# Interface mutations in a minibinder against archaeal Rpo5

The starting design was a helical minibinder of 79 residues, modelled with its second helix lying across the target, the archaeal DNA-directed RNA polymerase subunit Rpo5. Every structure and effect described here was computed rather than measured.

Target sequence: MVDVLVHEMVPTHEILGEKEVEELLDRFNVTTVQLPIILDTDPAIKGLEARIGDVVKITRSSPDVGTSFAFRVVTEL

Starting design: SSYEEMERIRYAGGVDPREARFAALMVVQILRLNGISIRSPSEEELIDMALENLEIDDPSRRQRNQVRQQVREVVAENQ

Here is the predicted structure of the unmutated complex.
Amino acid sequence: MVDVLVHEMVPTHEILGEKEVEELLDRFNVTTVQLPIILDTDPAIKGLEARIGDVVKITRSSPDVGTSFAFRVVTEL
Amino acid sequence: SSYEEMERIRYAGGVDPREARFAALMVVQILRLNGISIRSPSEEELIDMALENLEIDDPSRRQRNQVRQQVREVVAENQ
Repeated sequence: MVDVLVHEMVPTHEILGEKEVEELLDRFNVTTVQLPIILDTDPAIKGLEARIGDVVKITRSSPDVGTSFAFRVVTEL
Repeated sequence: SSYEEMERIRYAGGVDPREARFAALMVVQILRLNGISIRSPSEEELIDMALENLEIDDPSRRQRNQVRQQVREVVAENQ
């Protein structure tokens, strides 16, 4: 039970490429300043070499809905 | 910066309406990805999904009401 819950609740983080960001912004008619943020110091993205302005896709699985996702823009204090 | 503005709004017990709208749009897309009709969850379930997307764990009444407004608008637009 614990192992299954840990796997399903551990989100993955990946940096979107430039084309993927363009497609996201166009699809939802937004700019990066309208996305929720994630700090460049966030431990979840430390290993990704994220830079200010990158868009991070967060993907997780849940028992209720299946696959879910969120997008954040990397920023600094 | 946009981070400082969003933090100021959340500290005051609110949420940036653009942020809330984007979260509501993501909820619609998550449901579509998983083959779930946007009419299947209750409004409160949709709001809970949007709050989770925003990583708001203990929403104030104001935050929940702001998200509700955006969920209603997004659902109406996607019918």

On binder helix 2, F22, L25, M26, I30 and L33 covered a largely hydrophobic surface around target F28, F69 and F71. Binder N34 and N53 hydrogen-bonded to the backbone of the target's strands, while Y3 and M6 of helix 1 rested against target I37.

## Q29E

Binder Q29, on helix 2, hydrogen-bonded to target R27 and lay against F28 and F69. With Q29E, the binder was predicted to bind better, and this mutant became the current lead. Glutamate kept both aromatic contacts and formed a salt bridge with R27. The gain probably came from adding a complementary charge with almost no change in shape.

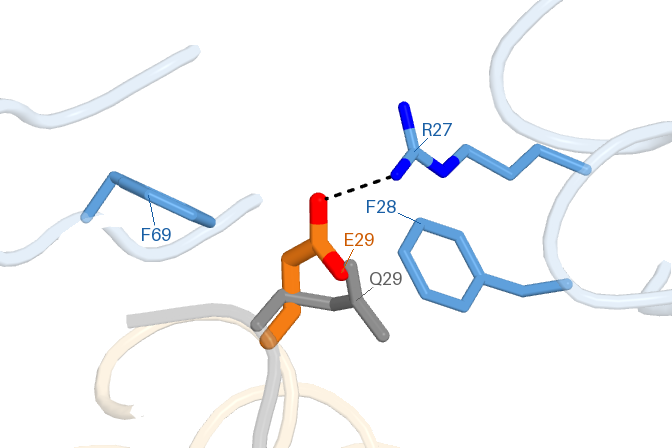
Q29E beside target R27, F28 and F69, with the old side chain gray, the new one orange and target residues blue. Only one of the repeated predictions is pictured each time, with dashes for its possible hydrogen bonds; the text counts only contacts that most of the models share.

## L25M

Binder L25, on helix 2, rested on target F28. The binder with L25M was expected to bind about as avidly as the current lead, which was retained. Methionine also reached F28, suggesting that a flexible hydrophobic chain could stand in for leucine.

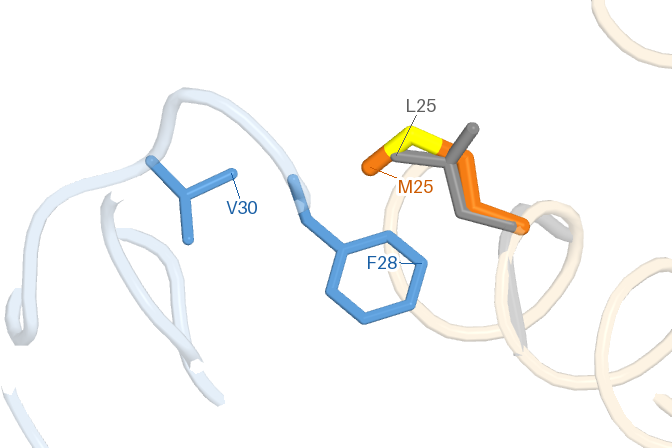
L25M with target F28 and V30.

## M49V

Binder M49, on helix 3, packed against target V65. The predicted effect of M49V was unfavorable. Valine only grazed V65, so the shorter side chain probably could not span the gap.

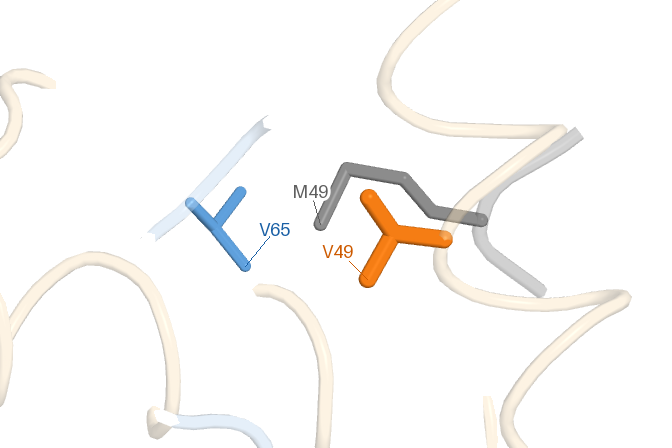
M49V with target V65.

## E52Q

Binder E52, on helix 3, formed a salt bridge with target R60. In silico, E52Q left affinity essentially unaltered, and it was not kept. Glutamine made no lasting target contact, which suggested that this salt bridge had contributed little.

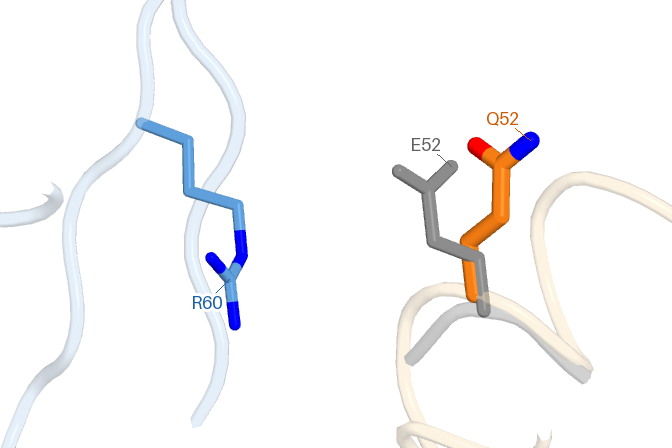
E52Q with target R60.

## F22M

Binder F22, on helix 2, sat among target F28, V30, L35, P36 and F71. Upon F22M, the complex was predicted to form far less readily. The mutant could not be placed reliably on the target. Methionine is hydrophobic, but probably could not fill this site as a flat, rigid ring did.

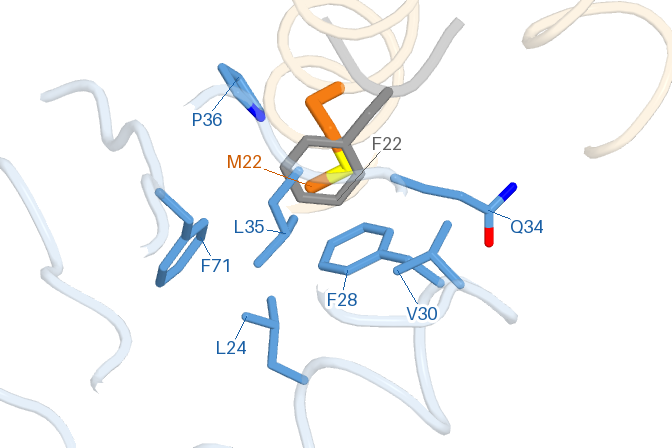
F22M among target F28, V30, L35, P36 and F71.

## E19M, I36V and E55V

Binder E19, on helix 2, touched target P36. In the binder's loops, I36 contacted target V65 and E55 formed a salt bridge with target R72. The mutant combining E19M, I36V and E55V was expected to bind less avidly than the current lead.

The binder shifted: its M19 met target Q34 and L35, its V36 lost steady contact, and its V55 lay on target P36 instead of R72. Binder R10 gained hydrogen bonds to the target backbone, but F22 parted from target F71 and E29 from target F28. The losses may have outweighed the gains, although no single mutation could be blamed.

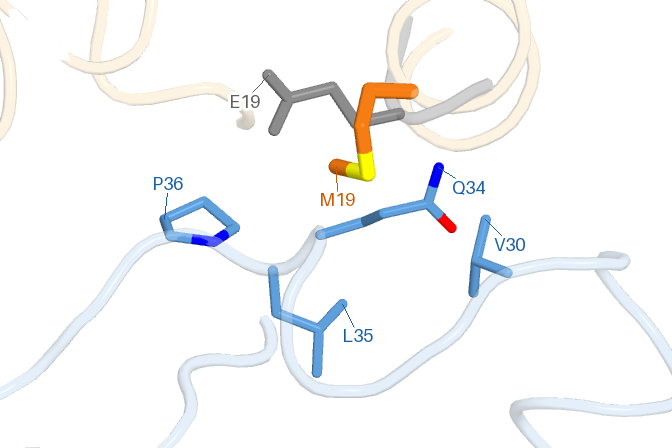
E19M with target V30, Q34, L35 and P36, the old binder superimposed on the new pose.

## F22W, N53F and E55W

Binder F22 filled the hydrophobic site, N53 on helix 3 hydrogen-bonded to target F69 and R72, and E55 paired with target R72. With F22W, N53F and E55W together, the binder ended up far worse in predicted binding. No dependable bound arrangement emerged. Crowding by larger rings and loss of polar bonds were both plausible, but could not be separated.

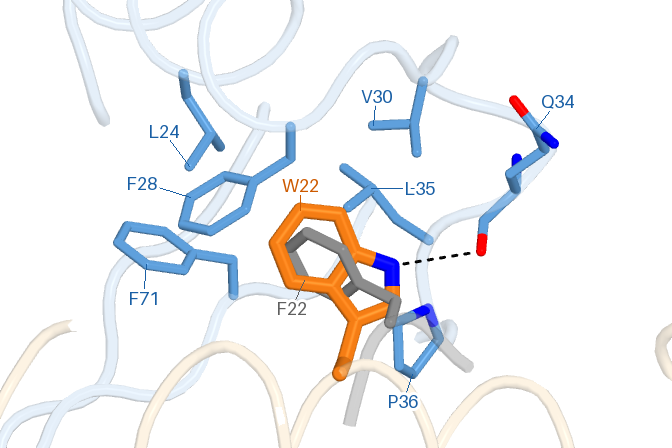
F22W among target F28, V30, L35, P36 and F71.

## N34L

Binder N34, late in helix 2, touched target V65 and hydrogen-bonded to the backbone of T67. The binder with N34L was expected to bind far less avidly than the current lead. Its position on the target became uncertain. Leucine is similar in size but has no amide, so the hydrogen bond was probably an important anchor.

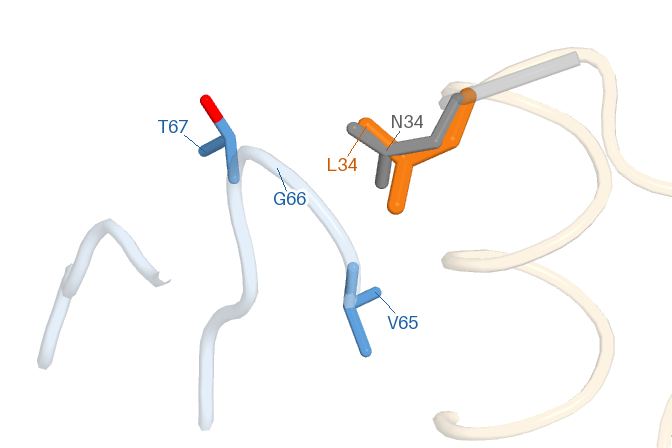
N34L with target V65, G66 and T67, the mutant superimposed on the earlier design's pose.

## L25V

L25V shortened the helix 2 leucine that lay against target F28. The computed effect on binding was unfavorable. Valine still touched F28, so the contacts alone did not explain the result. Its shorter reach or weaker helix preference, relative to both leucine and methionine, may have mattered.

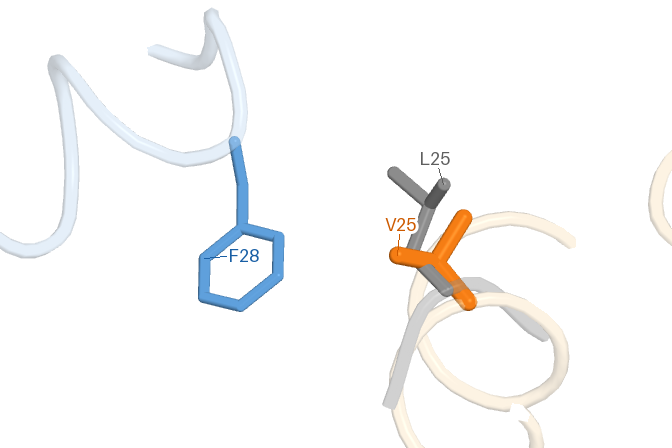
L25V with target F28.

## I30F

Binder I30, on helix 2, contacted target S68 and F69. In silico, I30F lowered affinity. The ring met target V65, T67 and S68 but not F69, and binder N34 and M49 both lost contact with V65. The extra bulk appeared to displace its neighbors.

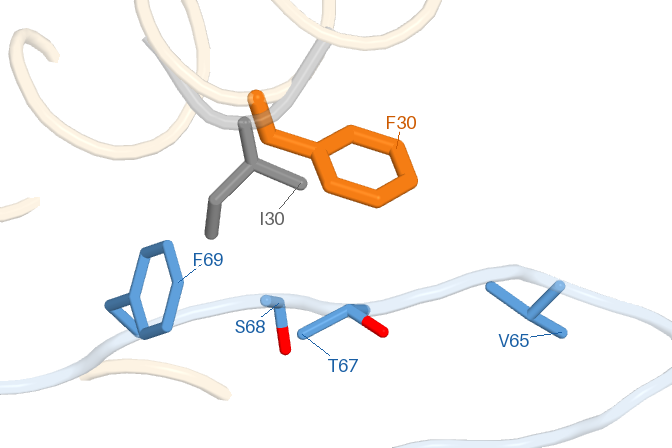
I30F with target V65, T67, S68 and F69.

## E55D

The binder's loop residue E55 lay against target R72 and paired with its charge. Upon E55D, the complex was predicted to form more readily, and the mutation joined Q29E in the current lead. Aspartate kept the salt bridge without the packing contact. Its shorter chain may have held the charge in place at a smaller cost in flexibility.

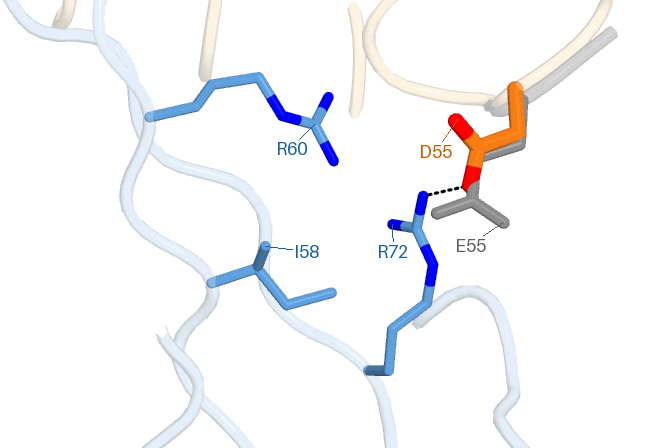
E55D with target I58, R60 and R72.

## E4K

Binder E4, on helix 1, had no consistent contact with the target. The E4K mutant was expected to bind much as the current lead did, and was set aside. Lysine only brushed target L77, consistent with a peripheral position tolerating either charge.

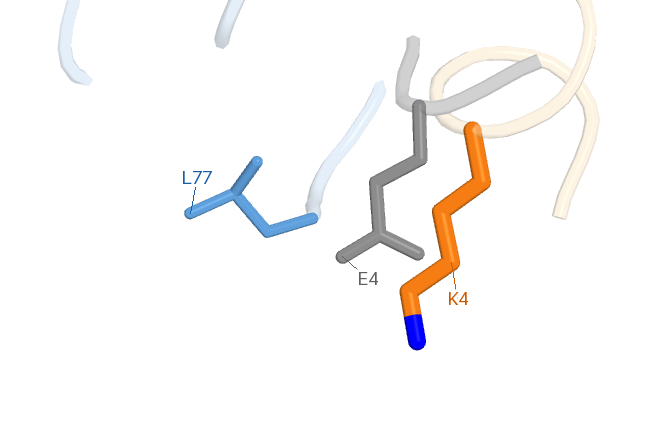
E4K with target L77.

## S2D, E4R and E52V

On binder helix 1, S2 grazed target I37 and E4 had no stable partner, while E52 on helix 3 now scarcely reached target R60. With S2D, E4R and E52V, predicted binding ended up worse. Binder D2 brushed target V33, R4 stayed free, and V52 remained marginally in touch with target R60. These faint contacts did not explain the decline.

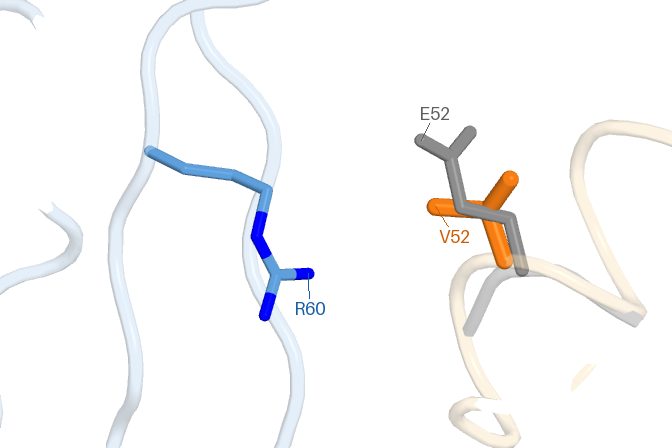
E52V with target R60.

## E4K, Y11Q and L25M

Binder E4 and Y11, on helix 1, made no persistent target contacts, whereas L25 lay on target F28. The binder with E4K, Y11Q and L25M was expected to bind more avidly than the current lead, and all three mutations were carried forward.

Binder K4 brushed target L77, Q11 remained unengaged, and M25 stayed on target F28. Binder S2 gained contact with target V33 and Y3 with target T75, suggesting that helix 1 had settled differently. E4K and L25M had each been neutral alone, but Y11Q was not tested separately, so its effect could not be distinguished from that of the combination.

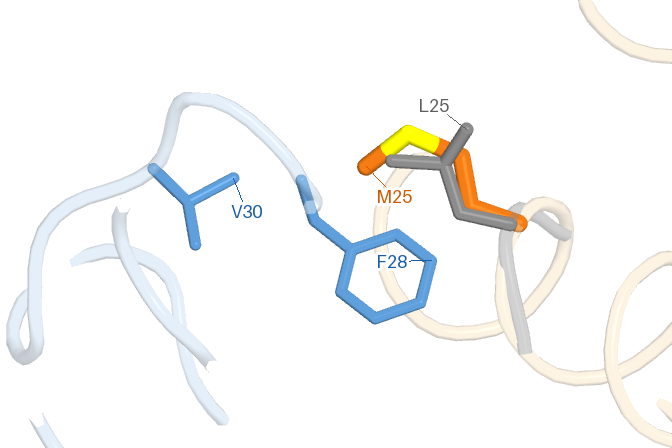
L25M in the triple mutant, with target F28 and V30.

## E19W

Binder E19 contacted target P36 from helix 2. E19W had no appreciable predicted effect and was not adopted. Tryptophan spread over target Q34, L35, P36 and I37 and hydrogen-bonded to the L35 backbone. Binder helix 1 exchanged some contacts for others, which may have offset any benefit.

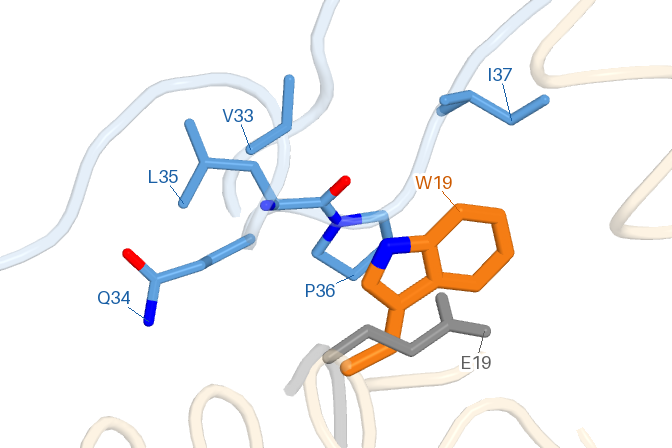
E19W with target Q34, L35, P36 and I37.

## F22V

F22V removed the binder ring that nestled among target F28, V30, L35, P36 and F71. In silico, affinity fell sharply. Of those partners, valine reached only L35. Together with F22M, this suggested that the site required the size and shape of phenylalanine as well as its hydrophobicity.

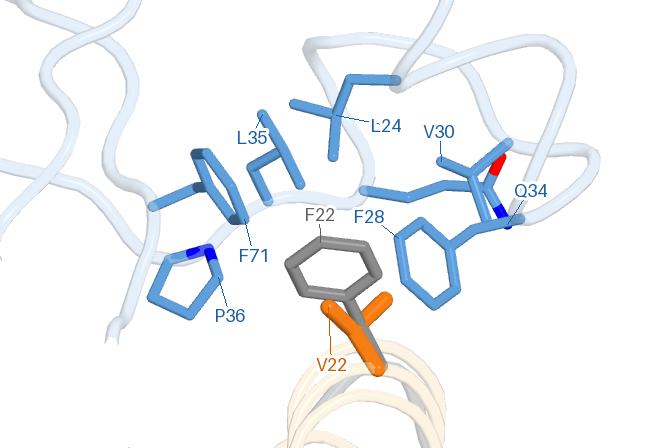
F22V among target F28, V30, L35, P36 and F71.

## E19Y

E19Y replaced the binder glutamate that touched target P36. The mutant was expected to bind about as well as the current lead, which stayed unchanged. Tyrosine covered target Q34, L35 and P36, and binder helix 1 again traded contacts. As with tryptophan, a broader footprint here seemed to bring no net benefit.

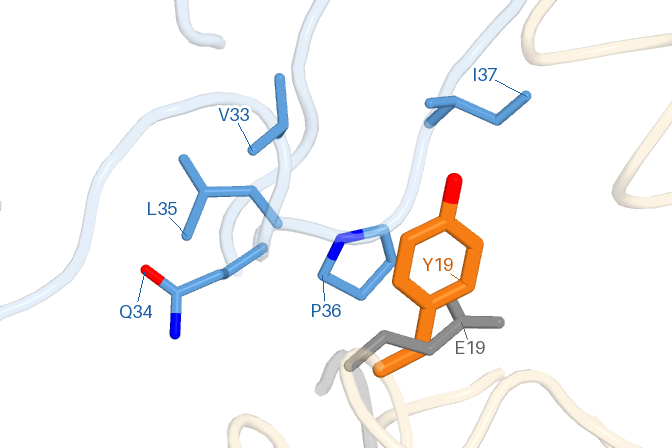
E19Y with target Q34, L35, P36 and I37.

## Final design

The best design carried E4K, Y11Q, L25M, Q29E and E55D, and its predicted binding was far better than that of the start.

Final sequence: SSYKEMERIRQAGGVDPREARFAAMMVVEILRLNGISIRSPSEEELIDMALENLDIDDPSRRQRNQVRQQVREVVAENQ

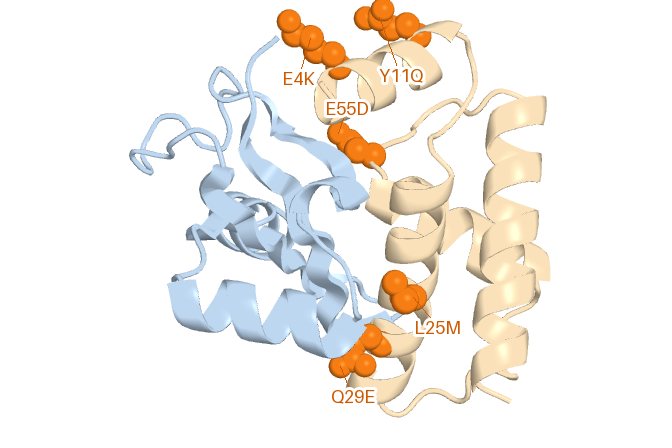
The final complex, with the target pale blue, the binder pale orange and side chains that differ from the start as orange spheres.

## What the predictions favored

The predictions favored a closely fitted hydrophobic face on binder helix 2. This meant phenylalanine at 22, leucine or methionine at 25 against target F28, and isoleucine at 30 against target F69, alongside the untested M26 and L33. Beside that face, they favored asparagine at 34 to bond with the target T67 backbone, and a long methionine at 49 to reach target V65. Binder N53 also supplied backbone hydrogen bonds, although it was never changed alone.

Acidic residues were preferred at two binder positions: glutamate at 29, opposite target R27, and aspartate at 55, near target R72, although the latter salt bridge did not persist in the final model. The charge at binder position 52 appeared dispensable, and aromatic rings at 19 added contacts without improving predicted affinity. The changes to avoid were removing the ring at 22 or the amide at 34, shortening 25 or 49 to valine, and placing a bulky ring at 30.